Shaping a nanobody against a Gilvibacter DUF192 protein

A tyrosine at the point where a strand gave way to a loop was the landmark of this site on the target, a DUF192 domain-containing protein from Gilvibacter. The binder was a nanobody, with three binding loops, CDR1 to CDR3, on a supporting framework. All structures and binding effects described here came from computation, and none was measured.

Target sequence: MRRIIYCGFTLALLLSSCKDTSDANKSVTTTEISFTKEGDLTIVKPDSIGSIQIDIEVADNDYERQTGLMYRNSMEEKQGMLFIMDEERQQAFYMKNTRFPLDIIYVGSDQKVVSIQKNAQPLNTSSLPSGAPAKYVLELNGGLTDKWNIKPGDSLSWQIQ

Starting nanobody: DVQLVESGGGSVQAGGSLRLSCAASGRTSSLFEMAWFRQAPGKEREFVVAIKLSDGIPSYADSVKGRFTISVDNAKDTVYLQMNSLKPEDTAVYYCAAAEETYGRIFSYKYWGLGTQVTVSS

Predicted starting complex, target first:
């Protein structure tokens, strides 16, 4: 009786090793991509009591930065994505495969906002440049930088979990 | 690698026109976008215009819309910036920049020319 069980376990192990080709189909369009909190971020206004705290996902490798919020249908108001670039350079984004409006906040290596691309529209492939060198980028739902009065010179601080 | 060479800078009176050229050479088949930036004395370098090489779709800064026109000659790997109705505020060193294609949403301008001076006198 125990020797029949060994044959079953051997077959299961062989089946578990063939997973690379099924993901190549790109059938992800039917599955919701959910937000996964990876840290806390505070937007600090030096002369204001209106500091804003949000939950963030963090994009700090090439794949995560390039993917960003692509293929997502929505994000909650107090959620954002923080991009950590390898170098402080002139950066540019566009709304390739991005399905909801974004405010794109460009941030210098001193963690201060340098520029904002407001209300970037879904699927628009026009370039959305930083205008000045940026080390970090924060993406929020479109309209929030106006709602929260986020301006160049405001500071970001964050903790990654 | 990719090299970018600007030309066509000079001096003109306000209301005048200039045409800048940027010739790309080397591994230009990897480029997907070319752009113009400018830097006035005592100011940070700022975006002027970009063009996607695949479809010729331009993106203009608000300060130059309706006055500047970018175009591309893919056979010569050259972009042109036609600058009309020039103002003293347009006085700057103009830099050509280029970005390589990426699979995602982000690109950086890796390649830069040495710049060409544009001076607009009142």
């Amino acid at each position: 009786m125990r020797r029949i069980i060994y044959c079953g376990f051997t077959l299961a192990l062989l089946l578990s090793s063939c997973k690379d080709t099924s993901d190549a189909n790109k059938s992800v369009t039917t599955t919701e991509i959910s937000f996964t909190k990876e840290g806390d971020l505070t937007i600090v206004k030096p002369d204001s009591i209106g500091s804003i705290q949000i939950d963030i996902e963090v994009a700090d490798n090439d794949y995560e930065r390039q993917t960003g919020l692509m293929y997502r249908n929505s994000m909650e108001e107090k959620q954002g994505m923080l991009f950590i670039m390898d170098e402080e350079r002139q950066q540019a984004f566009y709304m390739k495969n991005t399905r909801f409006p974004l405010d794109i906040i460009y941030v210098g290596s001193d963690q201060k906002v340098v520029s904002i691309q407001k209300n970037a529209q879904p699927l628009n492939t026009s370039s959305l440049p930083s205008g000045a060198p940026a080390k970090y980028v924060l993406e929020l739902n479109g309209g929030l930088t106006d709602k929260w009065n986020i301006k160049p010179g405001d500071s970001l601080s964050w903790q990654i979990q | 690698d990719v090299q970018l060479v600007e030309s066509g800078g000079g001096s003109v009176q306000a209301g005048g026109s200039l045409r800048l050229s940027c010739a790309a050479s080397g591994r230009t088949s990897s480029l997907f976008e070319m752009a113009w930036f400018r830097q006035a004395p005592g100011k940070e370098r700022e975006f002027v215009v970009a063009i996607k090489l695949s479809d010729g779709i331009p993106s203009y800064a608000d300060s130059v819309k309706g006055r500047f026109t970018i175009s591309v000659d893919n056979a010569k790997d050259t972009v042109y910036l036609q600058m009309n109705s020039l103002k003293p505020e347009d006085t700057a060193v103009y830099y050509c920049a280029a970005a390589e294609e990426t699979y995602g949403r982000i690109f950086s301008y890796k390649y830069w020319g040495l710049g060409t001076q544009v001076t607009v006198s009142s």

Residues were numbered sequentially along each chain, without an antibody numbering scheme. At the start, binder F32 lay against that tyrosine, target Y94, while CDR3 ran alongside target A92 to Y94 and CDR2 met target T125 to S127. Each variant was made from, and compared with, the best design so far, called the template.

When Y to M at position 103 and Y to K at position 109 were introduced, predicted binding weakened sharply. In CDR3, Y103 had rested on target Q66, and Y109 had grazed target A92. The variant had no reliable pose, so the cost could not be traced to either lost ring.

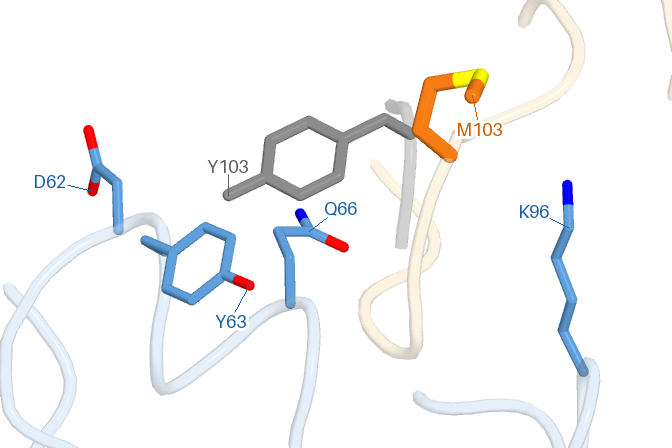
Y to M at position 103 near target D62, Y63, Q66 and K96, with the old side chain gray, the new one orange and target residues blue. These views use one predicted model apiece and draw its polar contacts as dashes; the text goes by what most predictions agree on, which may be fewer bonds.

Under K to F at position 52, predicted affinity went down. This CDR2 lysine had packed against target T125 and hydrogen-bonded to it. Phenylalanine, whose ring has no such donor, lay against target Y94 instead, and binder R105 and I106 lost backbone hydrogen bonds to target Q66. The new packing apparently did not repay the polar losses.

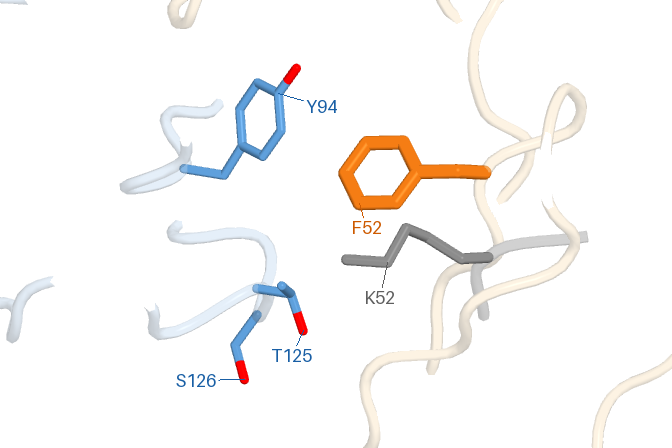
K to F at position 52, with target Y94, T125 and S126.

With S to A at position 108, binding held steady in the model. The CDR3 serine had no lasting partner, and alanine packed against target R89. Removing an idle hydroxyl seemed to cost little, and the added contact brought no clear gain, so the template kept serine.

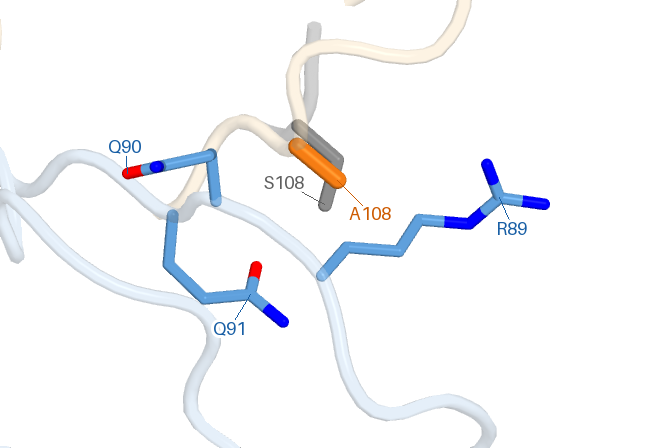
S to A at position 108, with target R89, Q90 and Q91.

In the variant with S to L at position 59 and F to R at position 107, the predicted bond with the target was weaker than in the template. Leucine, in CDR2, gave up the serine's hydrogen bond to the backbone of target S127 and leaned on target P129. Arginine, in CDR3, kept the backbone pairing with target A92 and added hydrogen bonds to target T125 and S127. Charged groups are costly to strip of water, which may have offset those bonds, but neither mutation was tested alone.

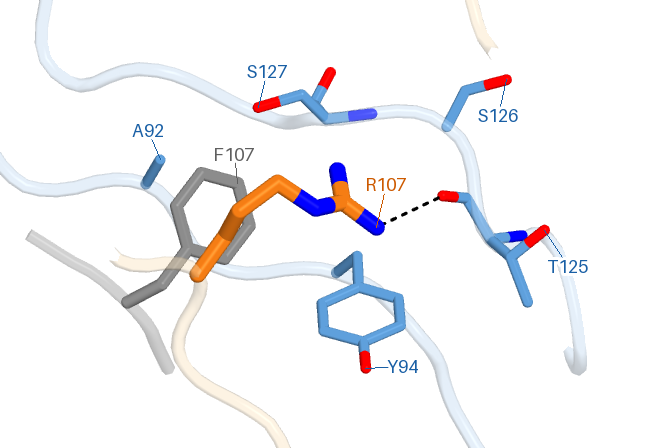
F to R at position 107, with target A92, Y94 and T125 to S127.

Benchmarked against the template, the variant with R to V at position 105 and S to K at position 108 ranked about equally for predicted binding. Binder R105, in CDR3, had formed a salt bridge with target E139 and a hydrogen bond to target T98. Valine lost these but kept the backbone bonds to target Q66 and Y94 and packed on target M70 and F93. The lysine put a positive charge beside target R89. The tie suggested that the salt bridge was dispensable, and the template stayed unchanged.

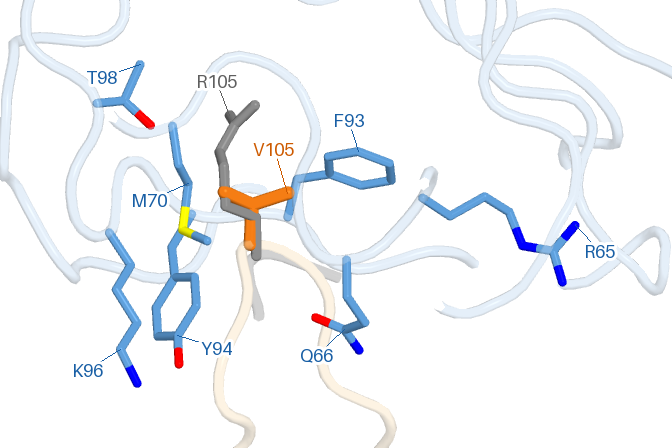
R to V at position 105, with target Q66, M70, F93, Y94 and T98.

When S to D at position 59 and G to L at position 104 were introduced, predicted binding fell steeply. The CDR3 glycine had sat lightly against target Q66, Y94 and K96, and the variant could not be placed with confidence. Glycine fits tight spaces and turns that leucine cannot, although the new charge in CDR2 was also a possible cause.

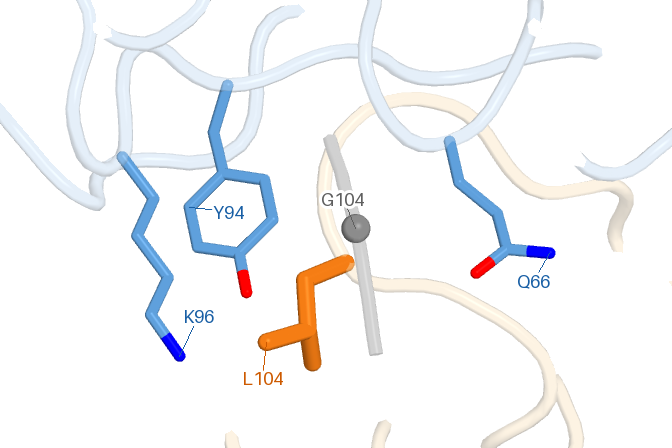
G to L at position 104, with target Q66, Y94 and K96.

Under G to A at position 104 and Y to G at position 109, computed affinity went far down. Again no dependable pose emerged. Even a methyl group may have been too much at 104, but glycine at 109 could also have loosened CDR3, and the two effects were not separable.

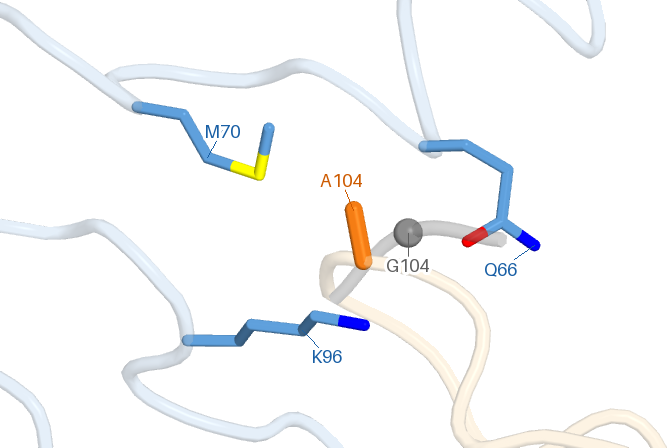
G to A at position 104, with target Q66, M70 and K96.

With E to P at position 33 and S to Y at position 59, binding dropped in the model. Binder E33, in CDR1, and S59 had both hydrogen-bonded to target S127. Proline could not replace the carboxylate, and tyrosine was much bulkier than serine. Disturbing this polar cluster was a plausible cause, though the pose was too uncertain to confirm it.

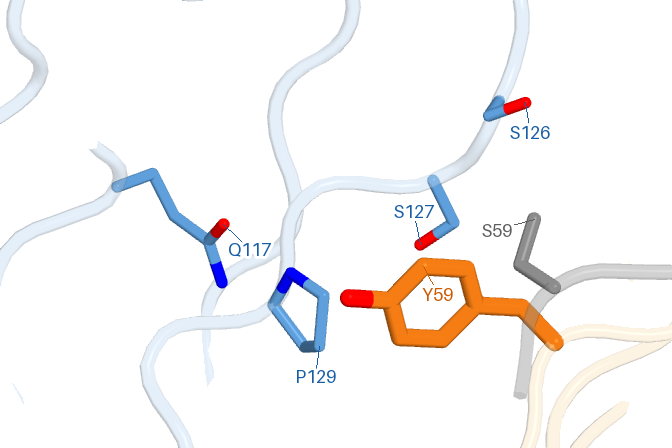
S to Y at position 59, with target Q117, S126, S127 and P129.

In the variant with S to T at position 59 and Y to M at position 109, the predicted bond was about as strong as in the template. Threonine only brushed target S126 and S127, and methionine found no regular partner. Neither the serine's hydrogen bond nor the tyrosine's ring appeared essential at this stage. Neither mutation was carried forward.

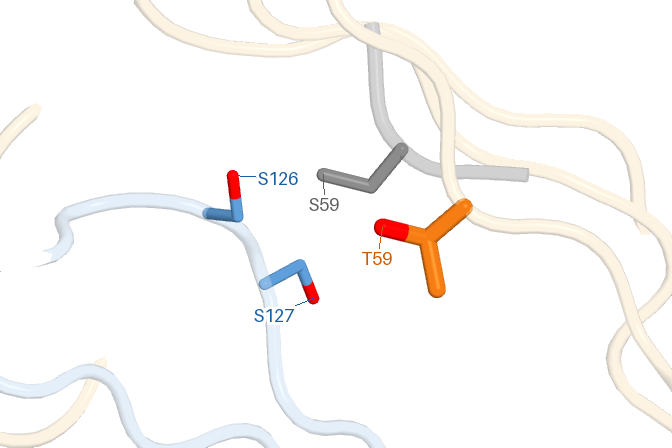
S to T at position 59, with target S126 and S127.

Benchmarked against the template, the variant with Y to I at position 103 and R to Y at position 105 ranked lower for predicted binding. Isoleucine still touched target Q66. The new tyrosine packed among target M70, F83 and F93 and hydrogen-bonded to target E139 and the backbone of target L69. However, the backbone bonds from binder positions 105 and 106 to target Q66 disappeared. The bulky ring may have displaced the loop, or the ring at 103 may have been missed.

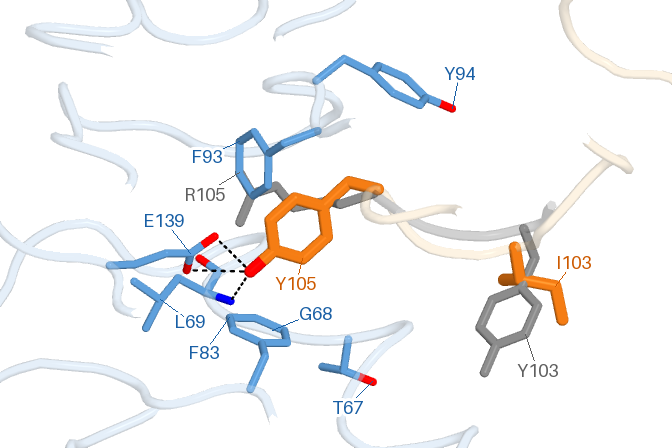
R to Y at position 105 and Y to I at position 103, with target L69, F83, F93, Y94 and E139.

When S to D at position 59 and I to Y at position 106 were introduced, predicted binding stayed about the same. Aspartate preserved the hydrogen bond to the backbone of target S127. In CDR3, tyrosine kept the isoleucine's packing on target R65, Q66 and F93, reached target M85 and hydrogen-bonded to R65. The pair was not kept, but tolerance of aspartate here pointed to the leucine at 104 as the likelier cause of the earlier steep loss.

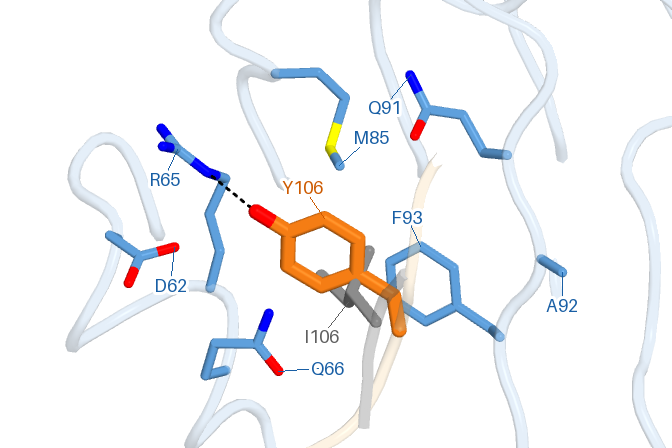
I to Y at position 106, with target R65, Q66, M85 and F93.

Under T to I at position 102 and F to L at position 107, predicted affinity went up. The whole nanobody shifted on the target. CDR3 position 102 went from skimming target Q66 and K96 to skimming the hydrophobic target M85. Leucine kept the backbone pairing with target A92 and packed on target Y94 in place of S127, while binder E101 gained a hydrogen bond to Y94. A smaller nonpolar side chain may have let the loop settle differently, but credit belonged to the pair, which entered the template.

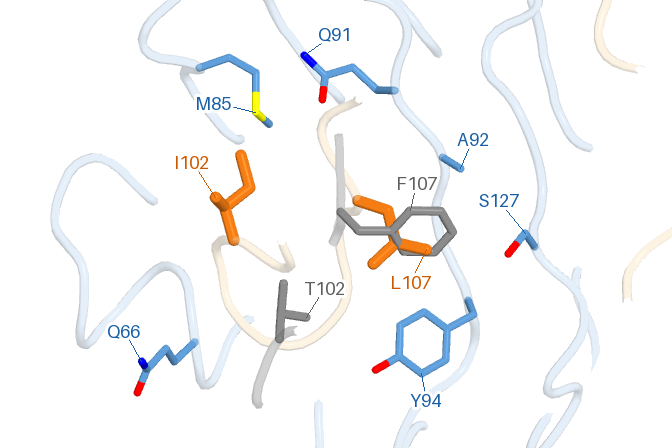
F to L at position 107 and T to I at position 102, with target Q66, M85, A92, Y94 and S127.

With R to G at position 105, binding rose in the model. Glycine surrendered the salt bridge to target E139 and the packing on target M70, F93 and K96, retaining the backbone pairing with target Y94. Its neighbours gained: binder G104 paired with the backbone of target Q66, Y103 packed on Q66, and S108 hydrogen-bonded to target R89. Removing the side chain probably let CDR3 seat itself better. The glycine joined the template.

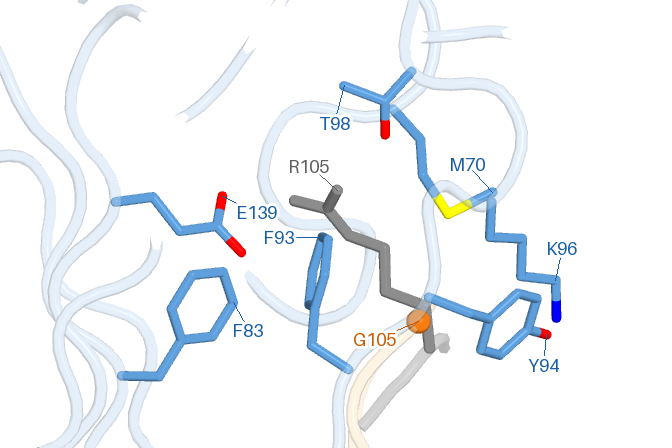
R to G at position 105, with target M70, F93, Y94, K96, T98 and E139.

In the variant with F to Y at position 32 and Y to E at position 103, the predicted bond was far weaker than in the template. The CDR1 ring still lay on target Y94. By now binder Y103 was nestled among target A59, D60, F83, I84 and M85, hydrogen-bonding to the backbone of target A59, N61 and I84. Glutamate abandoned that pocket and touched only target R65. A charge would suit such a partly hydrophobic pocket poorly, making this the likelier cause, though it was not isolated.

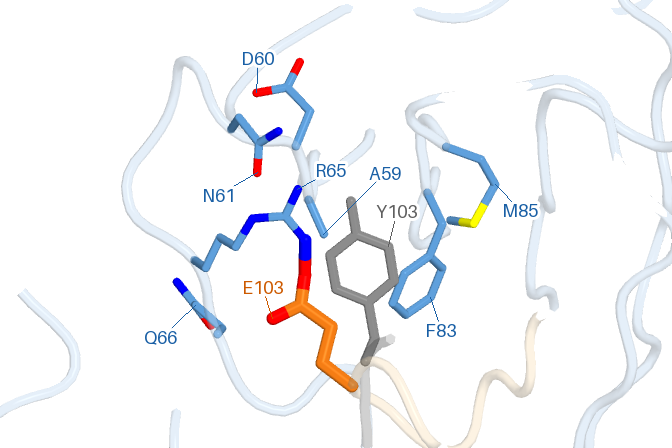
Y to E at position 103, with target A59, D60, N61, R65, F83 and M85.

Benchmarked against the template, the variant with G to N at position 105 and S to F at position 108 ranked far lower for predicted binding. Asparagine added contacts with target Y94 and K96. Phenylalanine replaced the serine's hydrogen bonds to target R89 and Q91 with packing. Meanwhile binder Y103 lost its hold on target A59, and I102 left target M85. Bulk at either position may have levered CDR3 out of its seat.

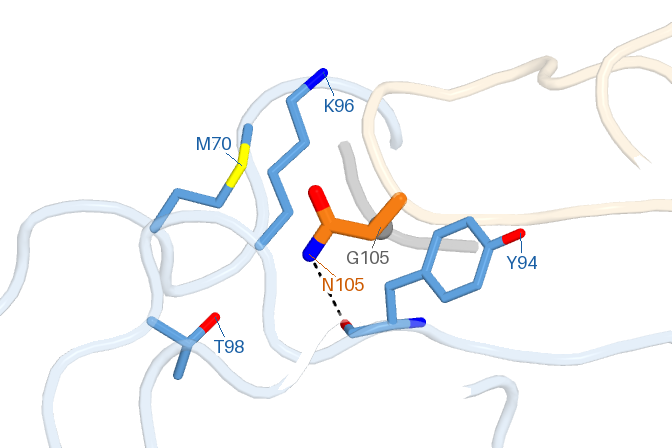
G to N at position 105, with target M70, Y94, K96 and T98.

When Y to P at position 109 was introduced, predicted binding weakened greatly. In the template, Y109 paired backbone to backbone with target Q90 and packed on target Q90 and Q91. No trustworthy pose remained. Proline lacks a backbone NH and restricts the chain, so it probably broke that pairing, a reading consistent with the earlier tolerance of methionine.

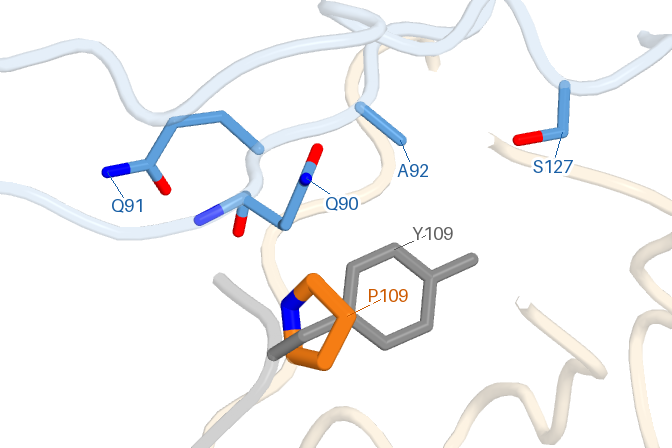
Y to P at position 109, laid onto the template's pose, with target Q90, Q91, A92 and S127.

Under I to T at position 57 and P to T at position 58, predicted affinity went up. In CDR2, position 57 remained at the fringe of the interface, near target T125. Proline had made no stable contact, whereas the backbone of T58 hydrogen-bonded to target S126, and binder K52 gained hydrogen bonds to target T125 and S127. Replacing proline freed a backbone NH and may have relaxed the loop, although the mutations were only tested together. Both were kept.

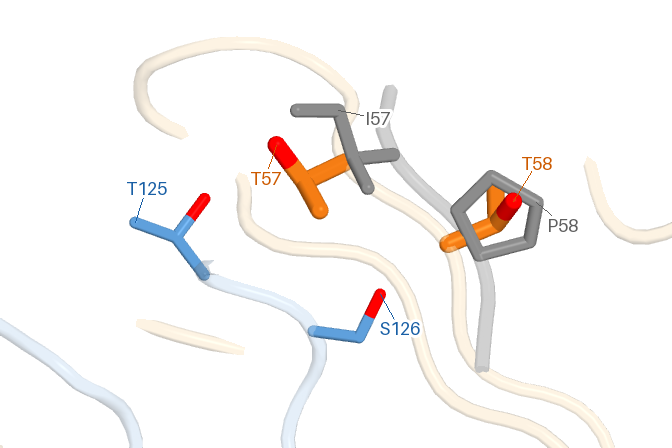
I to T at position 57 and P to T at position 58, with target T125 and S126.

That variant was the best overall, with a confidently modelled interface and far better predicted binding than the start. It differed from the starting nanobody by T57, T58, I102, G105 and L107.

Final nanobody: DVQLVESGGGSVQAGGSLRLSCAASGRTSSLFEMAWFRQAPGKEREFVVAIKLSDGTTSYADSVKGRFTISVDNAKDTVYLQMNSLKPEDTAVYYCAAAEEIYGGILSYKYWGLGTQVTVSS

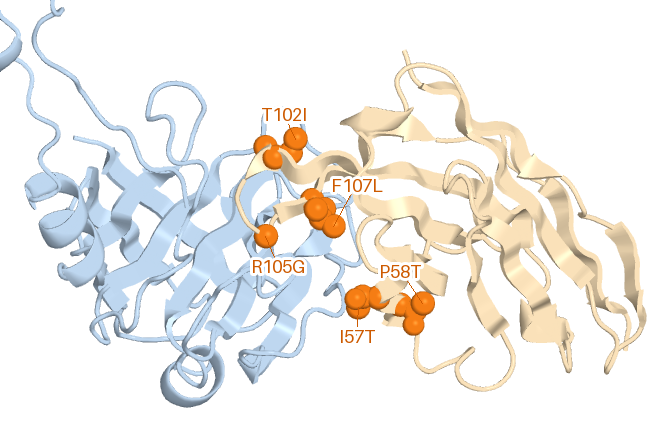
The final complex, with the target pale blue, the binder pale orange and side chains that differ from the start as orange spheres.

The predictions favored a CDR3 held by its backbone, with binder positions 104, 105, 107 and 109 paired to target Q66, Y94, A92 and Q90. Glycine suited 104 and 105, and leucine at 107 did well together with isoleucine at 102. Binder Y103 filled the pocket by target A59, F83 and I84, while I106 covered the hydrophobic patch of target F83, M85, F93 and V137. A small hydroxyl at 108 served target R89 and Q91. Target Y94 was surrounded by binder F32, K52, E101 and L107, and the target loop from T125 to S127 preferred polar partners at binder positions 33, 52, 58 and 59.

The predictions argued against proline at 109 and an aromatic ring at 52. Less directly, since these came from paired mutations, they disfavored any side chain at 104, loss of the tyrosine at 103, and large nonpolar or aromatic groups at 59 and 108. Extra side-chain contacts, even a salt bridge to target E139, appeared to count for less than a well-seated loop.